The starting design was a helical minibinder of 84 residues, set against a DUF4952 domain-containing protein from Burkholderiaceae. Every structure and every effect on binding described here came from computer prediction, not from experiment.

Target sequence: MKALIALCLAVFLNNTAKAEQVPEPPLVCGDFLKQLGLQRPDVKFVSCESLKDAGVWPEALQAVYQVEGKDIAKVENWLVRLAKVKRLRFVCCGWETPNEGMLEDRNGSTFVIGMGGEAMVTERKDFPKIPYLNVYVRHYLYEP

Starting design: MPEPTLEEVIEQILELLEEIREEVRRDPELEGMYLMFRDKARRWIRRAAAAVAAGDEAEVREMQRLLRLLRNRHRRFLAAVRAR

The two are predicted to dock like this:
Amino acid sequence: MKALIALCLAVFLNNTAKAEQVPEPPLVCGDFLKQLGLQRPDVKFVSCESLKDAGVWPEALQAVYQVEGKDIAKVENWLVRLAKVKRLRFVCCGWETPNEGMLEDRNGSTFVIGMGGEAMVTERKDFPKIPYLNVYVRHYLYEP
Amino acid sequence: MPEPTLEEVIEQILELLEEIREEVRRDPELEGMYLMFRDKARRWIRRAAAAVAAGDEAEVREMQRLLRLLRNRHRRFLAAVRAR
Repeated sequence: MKALIALCLAVFLNNTAKAEQVPEPPLVCGDFLKQLGLQRPDVKFVSCESLKDAGVWPEALQAVYQVEGKDIAKVENWLVRLAKVKRLRFVCCGWETPNEGMLEDRNGSTFVIGMGGEAMVTERKDFPKIPYLNVYVRHYLYEP
Repeated sequence: MPEPTLEEVIEQILELLEEIREEVRRDPELEGMYLMFRDKARRWIRRAAAAVAAGDEAEVREMQRLLRLLRNRHRRFLAAVRAR
């Protein structure tokens, strides 16, 4: 009797916690592409940091990745297919995707993805001359 | 409180989305976040409608769970906007 009651309470409490309220995604900085199952060798994780000190609202975490010049076009194609990101454009002093894409993990958490960085070259045929561009993946507090 | 039906939670989301849109009129810097909420709501509502049309009971249950989460995220965002 006591063991059956304790088992029922534990099952009920666990089901109540999971069934009635979907936990907020943890705001834990890290390799968000790994969390999304989207790692690739030509997009190399560098760091993750909070954007709070940069005055970004809503508060966000941002994972930064590095893409060598020889891989920029291939990674760009991947972002277009993955998240409907528009192709890189040269905008004063560098290259950037004009929009950001949205990604979701299997728990429904939203991440924003884009690509860009400073570069001396202004033509797409010269991407291999760029040392690198960055891919960034951002997760907002108060995300959709 | 009883859990909302799929149609009820969709209606709640659309109402909250309109409230968020009204906040953009007061603070245009919110437009980016509004568009993220709108685009995700549109995608998930379409996915739910497809699941209902296909009779995919497991997907319907999953979309009920996800849409309730999305509604709660709309509420949380709106509350945060109004509190700042």

The binder rested on the target through its second and third helices. Binder residues Met36, Phe37, Lys40, Leu70 and Arg73 surrounded Pro144, the last residue of the target chain. To one side, the binder's Arg43 and Trp44 reached the acidic Glu104 on a target strand. To the other, binder residues Leu30, Met33, Phe77, Ala80, Val81 and Arg84 covered a patch of rings formed by the target's Trp57, Pro58, Tyr140 and Tyr142.

Each candidate was made from the best design available at the time, called the reference, and was compared with it. Substitutions always refer to the binder, and the starting design served as the initial reference.

The first candidate carried R65Y, in helix 3, where the arginine had packed against Val22 in a target loop. It scored level with the reference and was not kept. The tyrosine only grazed the target's Pro23, while the binder shifted and its Arg76 gained a hydrogen bond to the backbone of target Glu143. Trading one peripheral contact for another apparently mattered little.

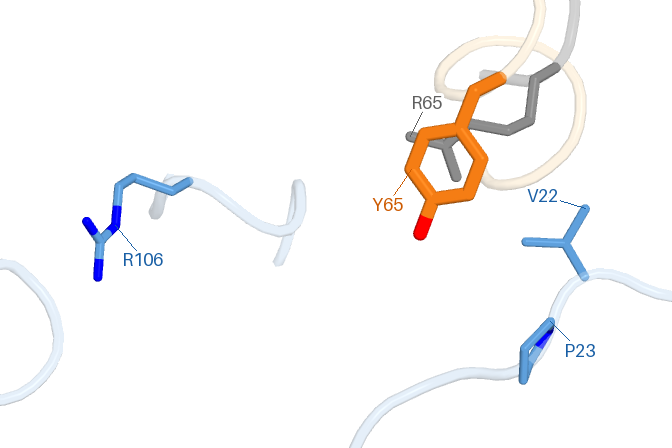
R65Y near target Val22, Pro23 and Arg106, with the old side chain in gray, the new one in orange and target residues in blue. Only one of the repeated predictions is pictured each time, with dashes for its possible hydrogen bonds; a bond that most other predictions lack is treated as absent in the text.

F37D + K40E altered neighboring turns of helix 2. Phe37 had packed against the target's Glu143 and Pro144. Lys40 had also touched Pro144, and had hydrogen-bonded to target Thr110 and the backbone of Gly108 and Pro144. The pair scored far below the reference, and no reliable binding pose emerged. Two carboxylates would probably be repelled by the target's nearby Glu104 and Glu143, and neither could donate hydrogen bonds as the lysine had. Their separate effects could not be told apart here.

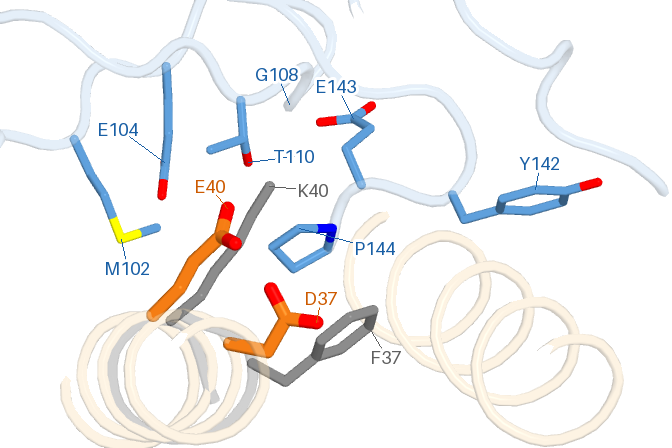
F37D + K40E overlaid on the reference pose, near target Glu104, Gly108, Thr110, Glu143 and Pro144.

The single substitution F37E replaced the phenyl ring that lay against target Glu143 and Pro144, leaving the binder's Lys40 in place. This candidate scored far below the reference and could not be placed on the target with confidence. One acidic residue at position 37 was therefore enough to undo the predicted complex, most likely because it removed packing against the proline and brought a negative charge up to the glutamate.

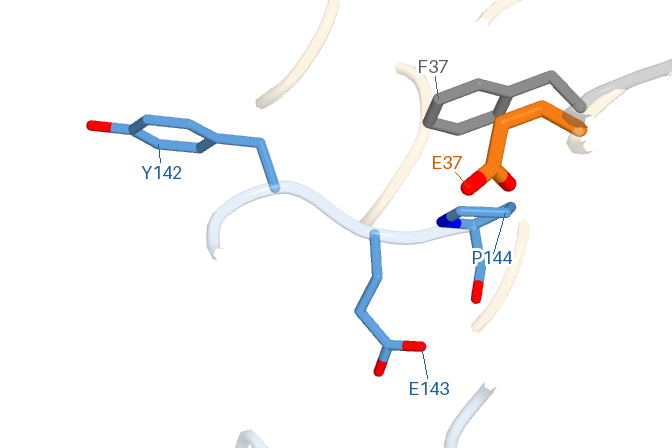
F37E overlaid on the reference pose, beside target Tyr142, Glu143 and Pro144.

M36A + R73E involved both contacting helices. Met36 had packed against target Met102, Val112, Tyr140 and Pro144. Arg73 had lain against target Glu143 and Pro144, forming a salt bridge with the former and hydrogen bonds to the backbone of Gly108 and Pro144. The candidate scored far below the reference, again without a dependable pose. Alanine was presumably too short to reach the methionine's partners, and glutamate reversed the charge of a salt bridge. Either change, or both, could have been responsible.

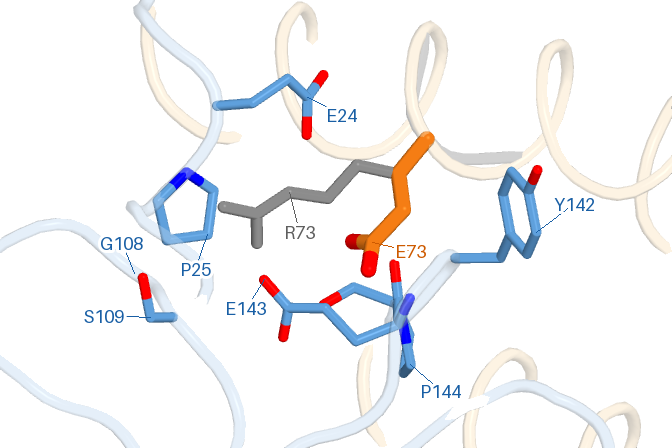
R73E, from M36A + R73E, overlaid on the reference pose near target Glu24, Gly108, Ser109, Glu143 and Pro144.

In L69Y, a tyrosine took the place of a helix 3 leucine that had just brushed the target's Val22. The score was essentially unchanged, and the reference stayed. Tyr69 made similarly faint contact with target Glu143, and the binder's Arg73 moved a backbone hydrogen bond from target Pro144 to Glu143. The larger ring seemed to find room but no surface to settle against.

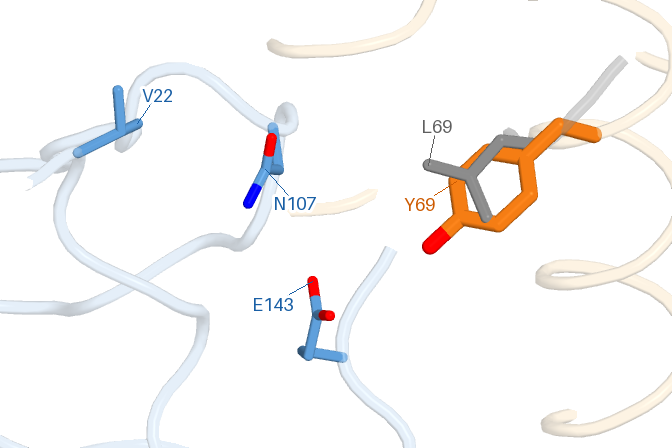
L69Y with target Val22, Asn107 and Glu143.

F37E + R43G combined a glutamate at the position facing target Glu143 and Pro144 with a glycine in place of Arg43, which had formed a salt bridge with target Glu104. It scored far below the reference and yielded no trustworthy pose. Glycine could not keep the salt bridge and tends to loosen a helix, but F37E had produced the same result alone, so little could be learned about position 43.

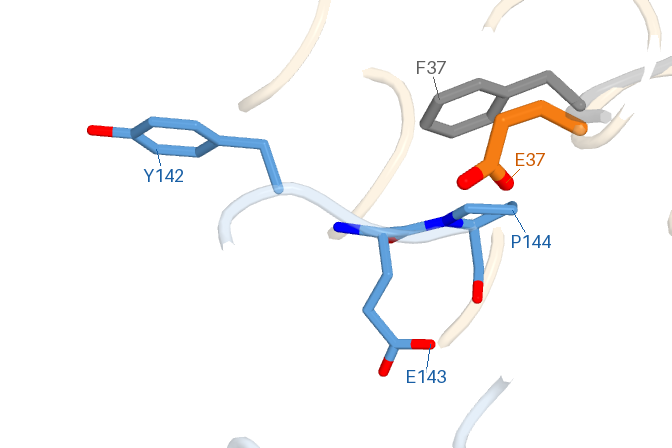
F37E, from F37E + R43G, overlaid on the reference pose beside target Tyr142, Glu143 and Pro144.

M33F exchanged a flexible helix 2 side chain, which had packed against target Pro58 and Tyr140, for a rigid aromatic one. The candidate scored above the reference and replaced it. Phe33 packed against the target's Trp57 and Pro58, and a flat ring plausibly suited those two rings better than methionine did.

The binder also moved. Its Lys40 gained a salt bridge with target Glu104, and its Arg65 formed hydrogen bonds to target Asn107 and the backbone of Arg106, while its Met36 lost contact with target Met102, Val112 and Tyr140. Some of the predicted gain may thus have arisen well away from the substitution.

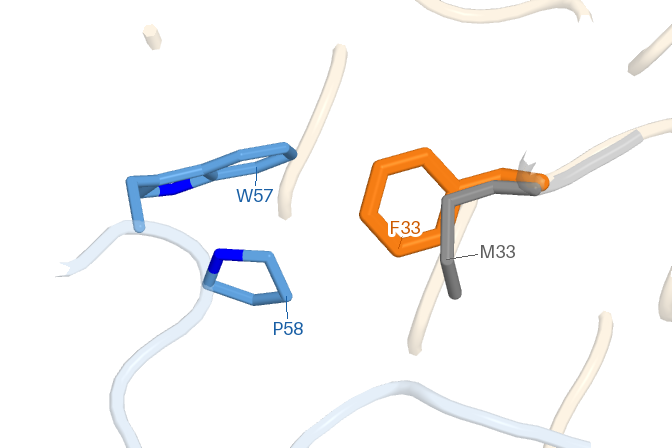
M33F with target Trp57 and Pro58, the earlier binder overlaid on the candidate's pose.

R73E was then tried as the only change to the M33F reference, in which Arg73 hydrogen-bonded to the backbone of target Asn107 and packed against Pro144. It scored below the reference. Glu73 lay against target Tyr142 instead, and in the shifted pose the binder's Met36 and Phe37 both lost Pro144. Binder Phe33 left target Trp57 for Tyr140 and Tyr142. A glutamate cannot donate a hydrogen bond to a backbone carbonyl, and its charge was probably unwelcome near the target's Glu24 and Glu143.

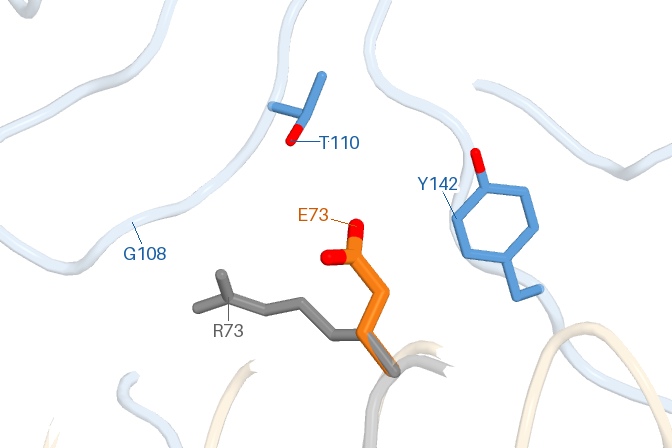
R73E with target Gly108, Thr110 and Tyr142, the earlier binder overlaid on the candidate's pose.

With R73K, another basic residue took over the position that had touched target Asn107 and Pro144. This candidate scored on a par with the reference, which was retained. Despite a shift in pose, Lys73 still packed against Pro144, and it hydrogen-bonded to target Ser109. The binder's Arg76 added a hydrogen bond to the backbone of target Glu24. A long side chain with a positive, hydrogen-donating tip seemed sufficient, whether arginine or lysine supplied it.

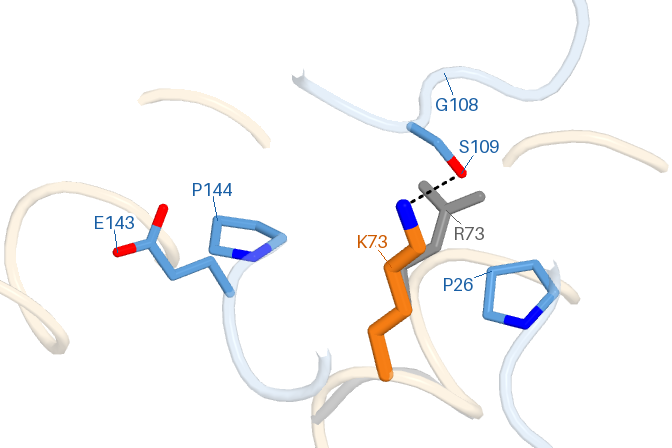
R73K with target Gly108, Ser109, Glu143 and Pro144, the earlier binder overlaid on the candidate's pose.

L66T + R73D changed two helix 3 residues that met the target's Asn107, Leu66 by packing and Arg73 through a backbone hydrogen bond. The pair scored far below the reference, and no credible pose was found. Aspartate combined the charge of glutamate with even less reach, in keeping with the R73E result. Threonine, which is smaller than leucine and less suited to a helix, may have added to the loss.

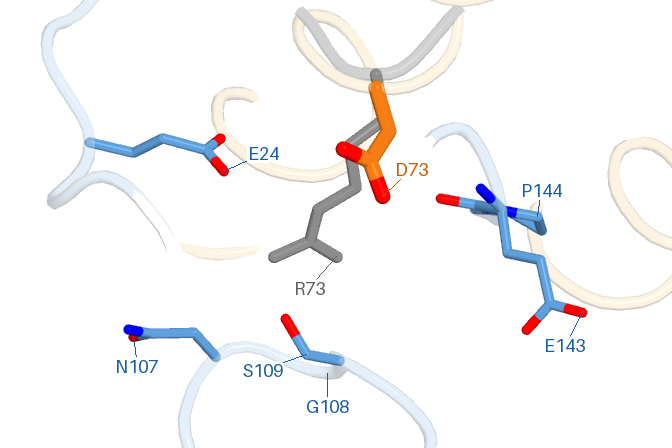
R73D, from L66T + R73D, overlaid on the reference pose near target Glu24, Asn107, Gly108, Glu143 and Pro144.

R75I put a branched hydrophobic side chain at a helix 3 position that had made no lasting contact with the target. It scored about the same as the reference and was not carried forward. The pose shifted, but Ile75 only skimmed the target's Gln21, suggesting that this position lay too far out to contribute much.

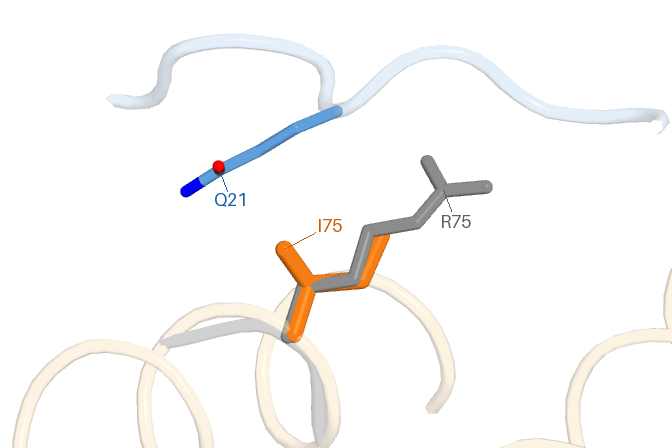
R75I with target Gln21, the earlier binder overlaid on the candidate's pose.

R73S introduced a small, uncharged polar residue where arginine had reached target Asn107 and Pro144. The result scored below the reference. Ser73 scarcely met target Glu143 and Pro144, and as the binder moved, its Lys40 lost a hydrogen bond to the Pro144 backbone, although its Arg76 picked up target Pro23. Because serine brought no negative charge, repulsion could not be the whole explanation at position 73. The length and positive charge shared by arginine and lysine appeared useful in themselves.

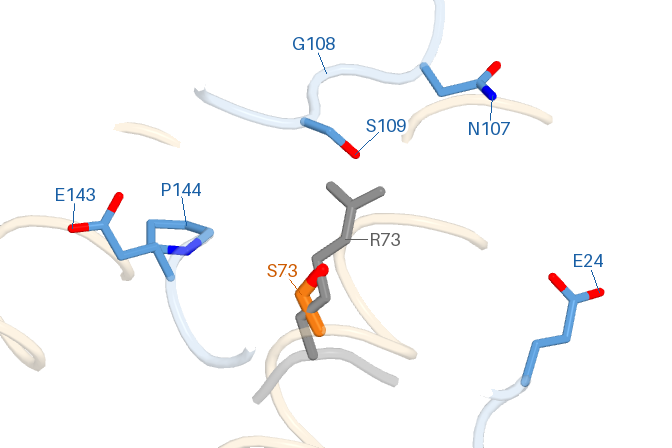
R73S with target Glu24, Asn107, Gly108, Ser109, Glu143 and Pro144.

In M36I + R75S, the methionine had packed against target Pro144, whereas the arginine had no stable partner on the target. This candidate scored below the reference. Ile36 kept Pro144 and added target Met102, and Ser75 remained out of contact. In the altered pose, binder Lys40 and Arg43 gained polar contacts, but binder Phe33, Arg65 and Leu70 lost their hold on target Trp57, the Arg106 backbone and Pro144, respectively. The branched isoleucine may have nudged the helix out of place, but the mixed contacts gave no clear explanation and neither substitution was tested alone.

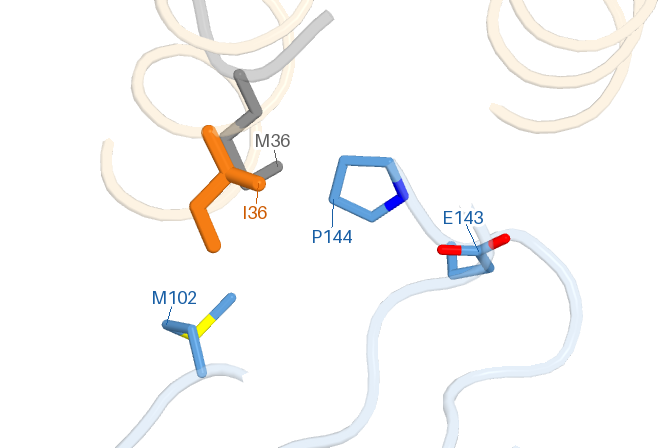
M36I, from M36I + R75S, with target Met102, Glu143 and Pro144.

F37M + F77Y replaced two phenylalanines, the first lying against target Pro144 and the second against target Tyr142. The combination scored below the reference. Met37 still touched Pro144, and Tyr77 extended its packing to target Trp57 and Pro58. The pose changed, however: binder Phe33 moved from target Trp57 to Tyr140 and Pro144, Lys40 traded its salt bridge with target Glu104 for a hydrogen bond to Thr110, and Leu70 left Pro144. Broader contact at one position evidently did not ensure a better fit overall, though the loss could not be assigned to either change.

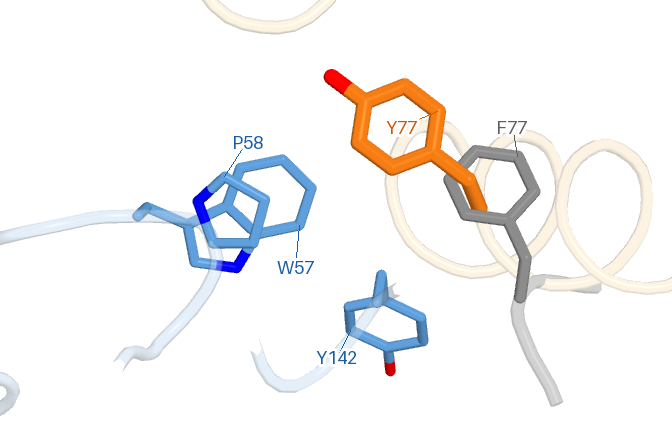
F77Y, from F37M + F77Y, with target Trp57, Pro58 and Tyr142.

F37M + R84Y paired the same substitution beside target Pro144 with a change to the binder's terminal arginine, which had packed against target Trp57. It scored far below the reference. Met37 again reached Pro144, but Tyr84 found no steady partner, and the binder's Lys40 and Leu70 both came away from Pro144 as the pose shifted. Arginine can lie favorably across a tryptophan ring, so its removal may have been costly. The two methionine candidates also suggested, without proving, that position 37 was better served by a ring.

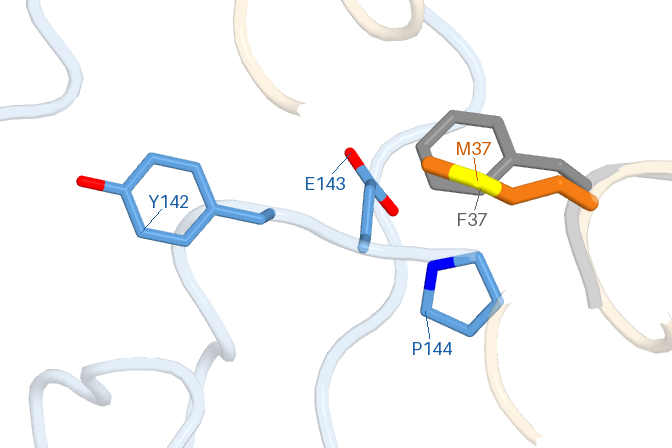
F37M, from F37M + R84Y, with target Tyr142, Glu143 and Pro144, the earlier binder overlaid on the candidate's pose.

F37H + W44H placed two histidines in helix 2, where Phe37 had packed against target Pro144 and Trp44 against target Gly108. The candidate scored far above the reference and became the new one. His37 packed against the target's Thr110, Glu143 and Pro144, and His44 hydrogen-bonded to its Glu104. As the binder resettled, its Ile20 in helix 1 reached Pro144, and its Phe33 exchanged target Trp57 for Tyr140 and Pro144. Binder Met36 gave up Pro144, and Lys40 lost its salt bridge with Glu104.

Histidine offers a flat ring for packing together with nitrogens for hydrogen bonding, a combination that probably suited this polar, acidic surface. Since the two substitutions arrived together, the credit belonged to the pair.

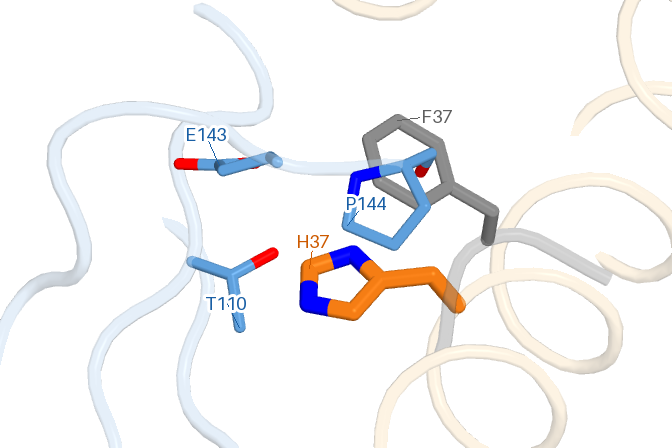
F37H, from F37H + W44H, with target Thr110, Glu143 and Pro144, the earlier binder overlaid on the candidate's pose.

F33P was made in this histidine-bearing reference, where Phe33 packed against target Pro58, Tyr140 and Pro144. It scored below the reference and was set aside. Pro33 made no persistent contact with the target. The binder's Met36 moved from target Met102 to Glu143 and Pro144, its Ile20 lost Pro144, and its His37 left target Thr110 while gaining a hydrogen bond to the Tyr142 backbone. Proline lacked the reach of methionine or phenylalanine and, having no backbone amide hydrogen, may also have disturbed helix 2.

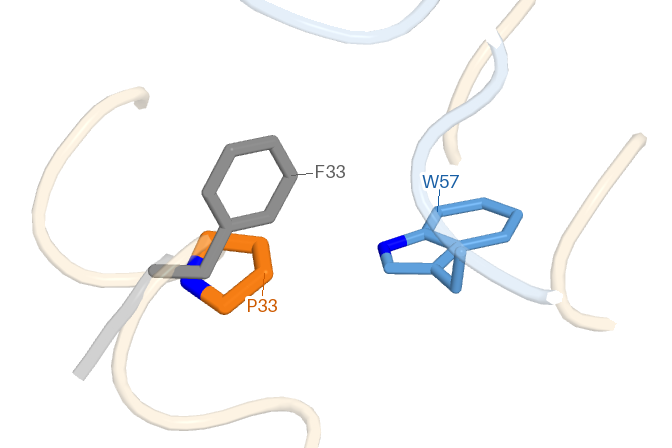
F33P with target Trp57, the earlier binder overlaid on the candidate's pose.

The best design overall therefore carried M33F + F37H + W44H. It scored far above the starting design, and its interface was predicted with confidence.

Final design: MPEPTLEEVIEQILELLEEIREEVRRDPELEGFYLMHRDKARRHIRRAAAAVAAGDEAEVREMQRLLRLLRNRHRRFLAAVRAR

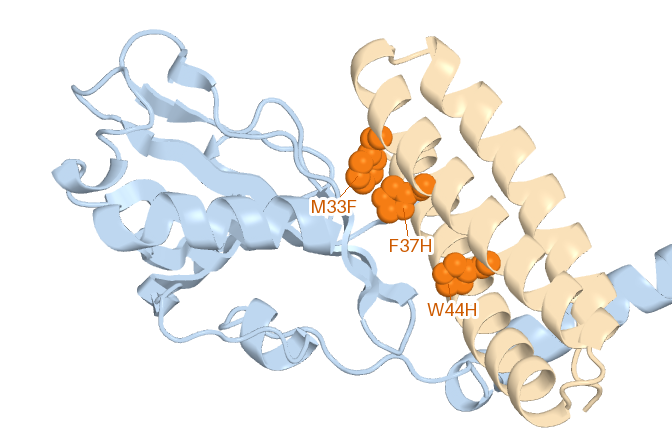
The whole final complex, with the target in pale blue, the binder in pale orange and the side chains that differ from the start as orange spheres.

Taken together, the predictions favored a binder that enclosed the target's Pro144 with rings and nonpolar side chains while offering hydrogen-bond donors to the acidic surface around it. In the final model, binder Ile20, Phe33, His37, His74 and Phe77 made that enclosure. Position 33 did best with an aromatic residue, and histidines at 37 and 44 were favored as a pair, facing target Glu143 and Glu104. Position 73 needed a long basic side chain, arginine or lysine, able to reach the target's Asn107 to Ser109 segment. Binder Lys40 and Arg43 supplied further positive charge opposite target Glu143 and Glu104, and Leu30, Phe77, Ala80, Val81 and Arg84 covered target Trp57, although these roles were not tested by single substitutions.

The substitutions tried singly at binder positions 65, 69 and 75 made little difference to predicted binding. What the predictions disfavored most clearly was an acidic residue at 37 or 73, along with serine at 73 and proline at 33. With less certainty, because they appeared only in pairs, they also argued against an acid at 40, methionine at 37 and the replacement of Met36, Phe77 or Arg84.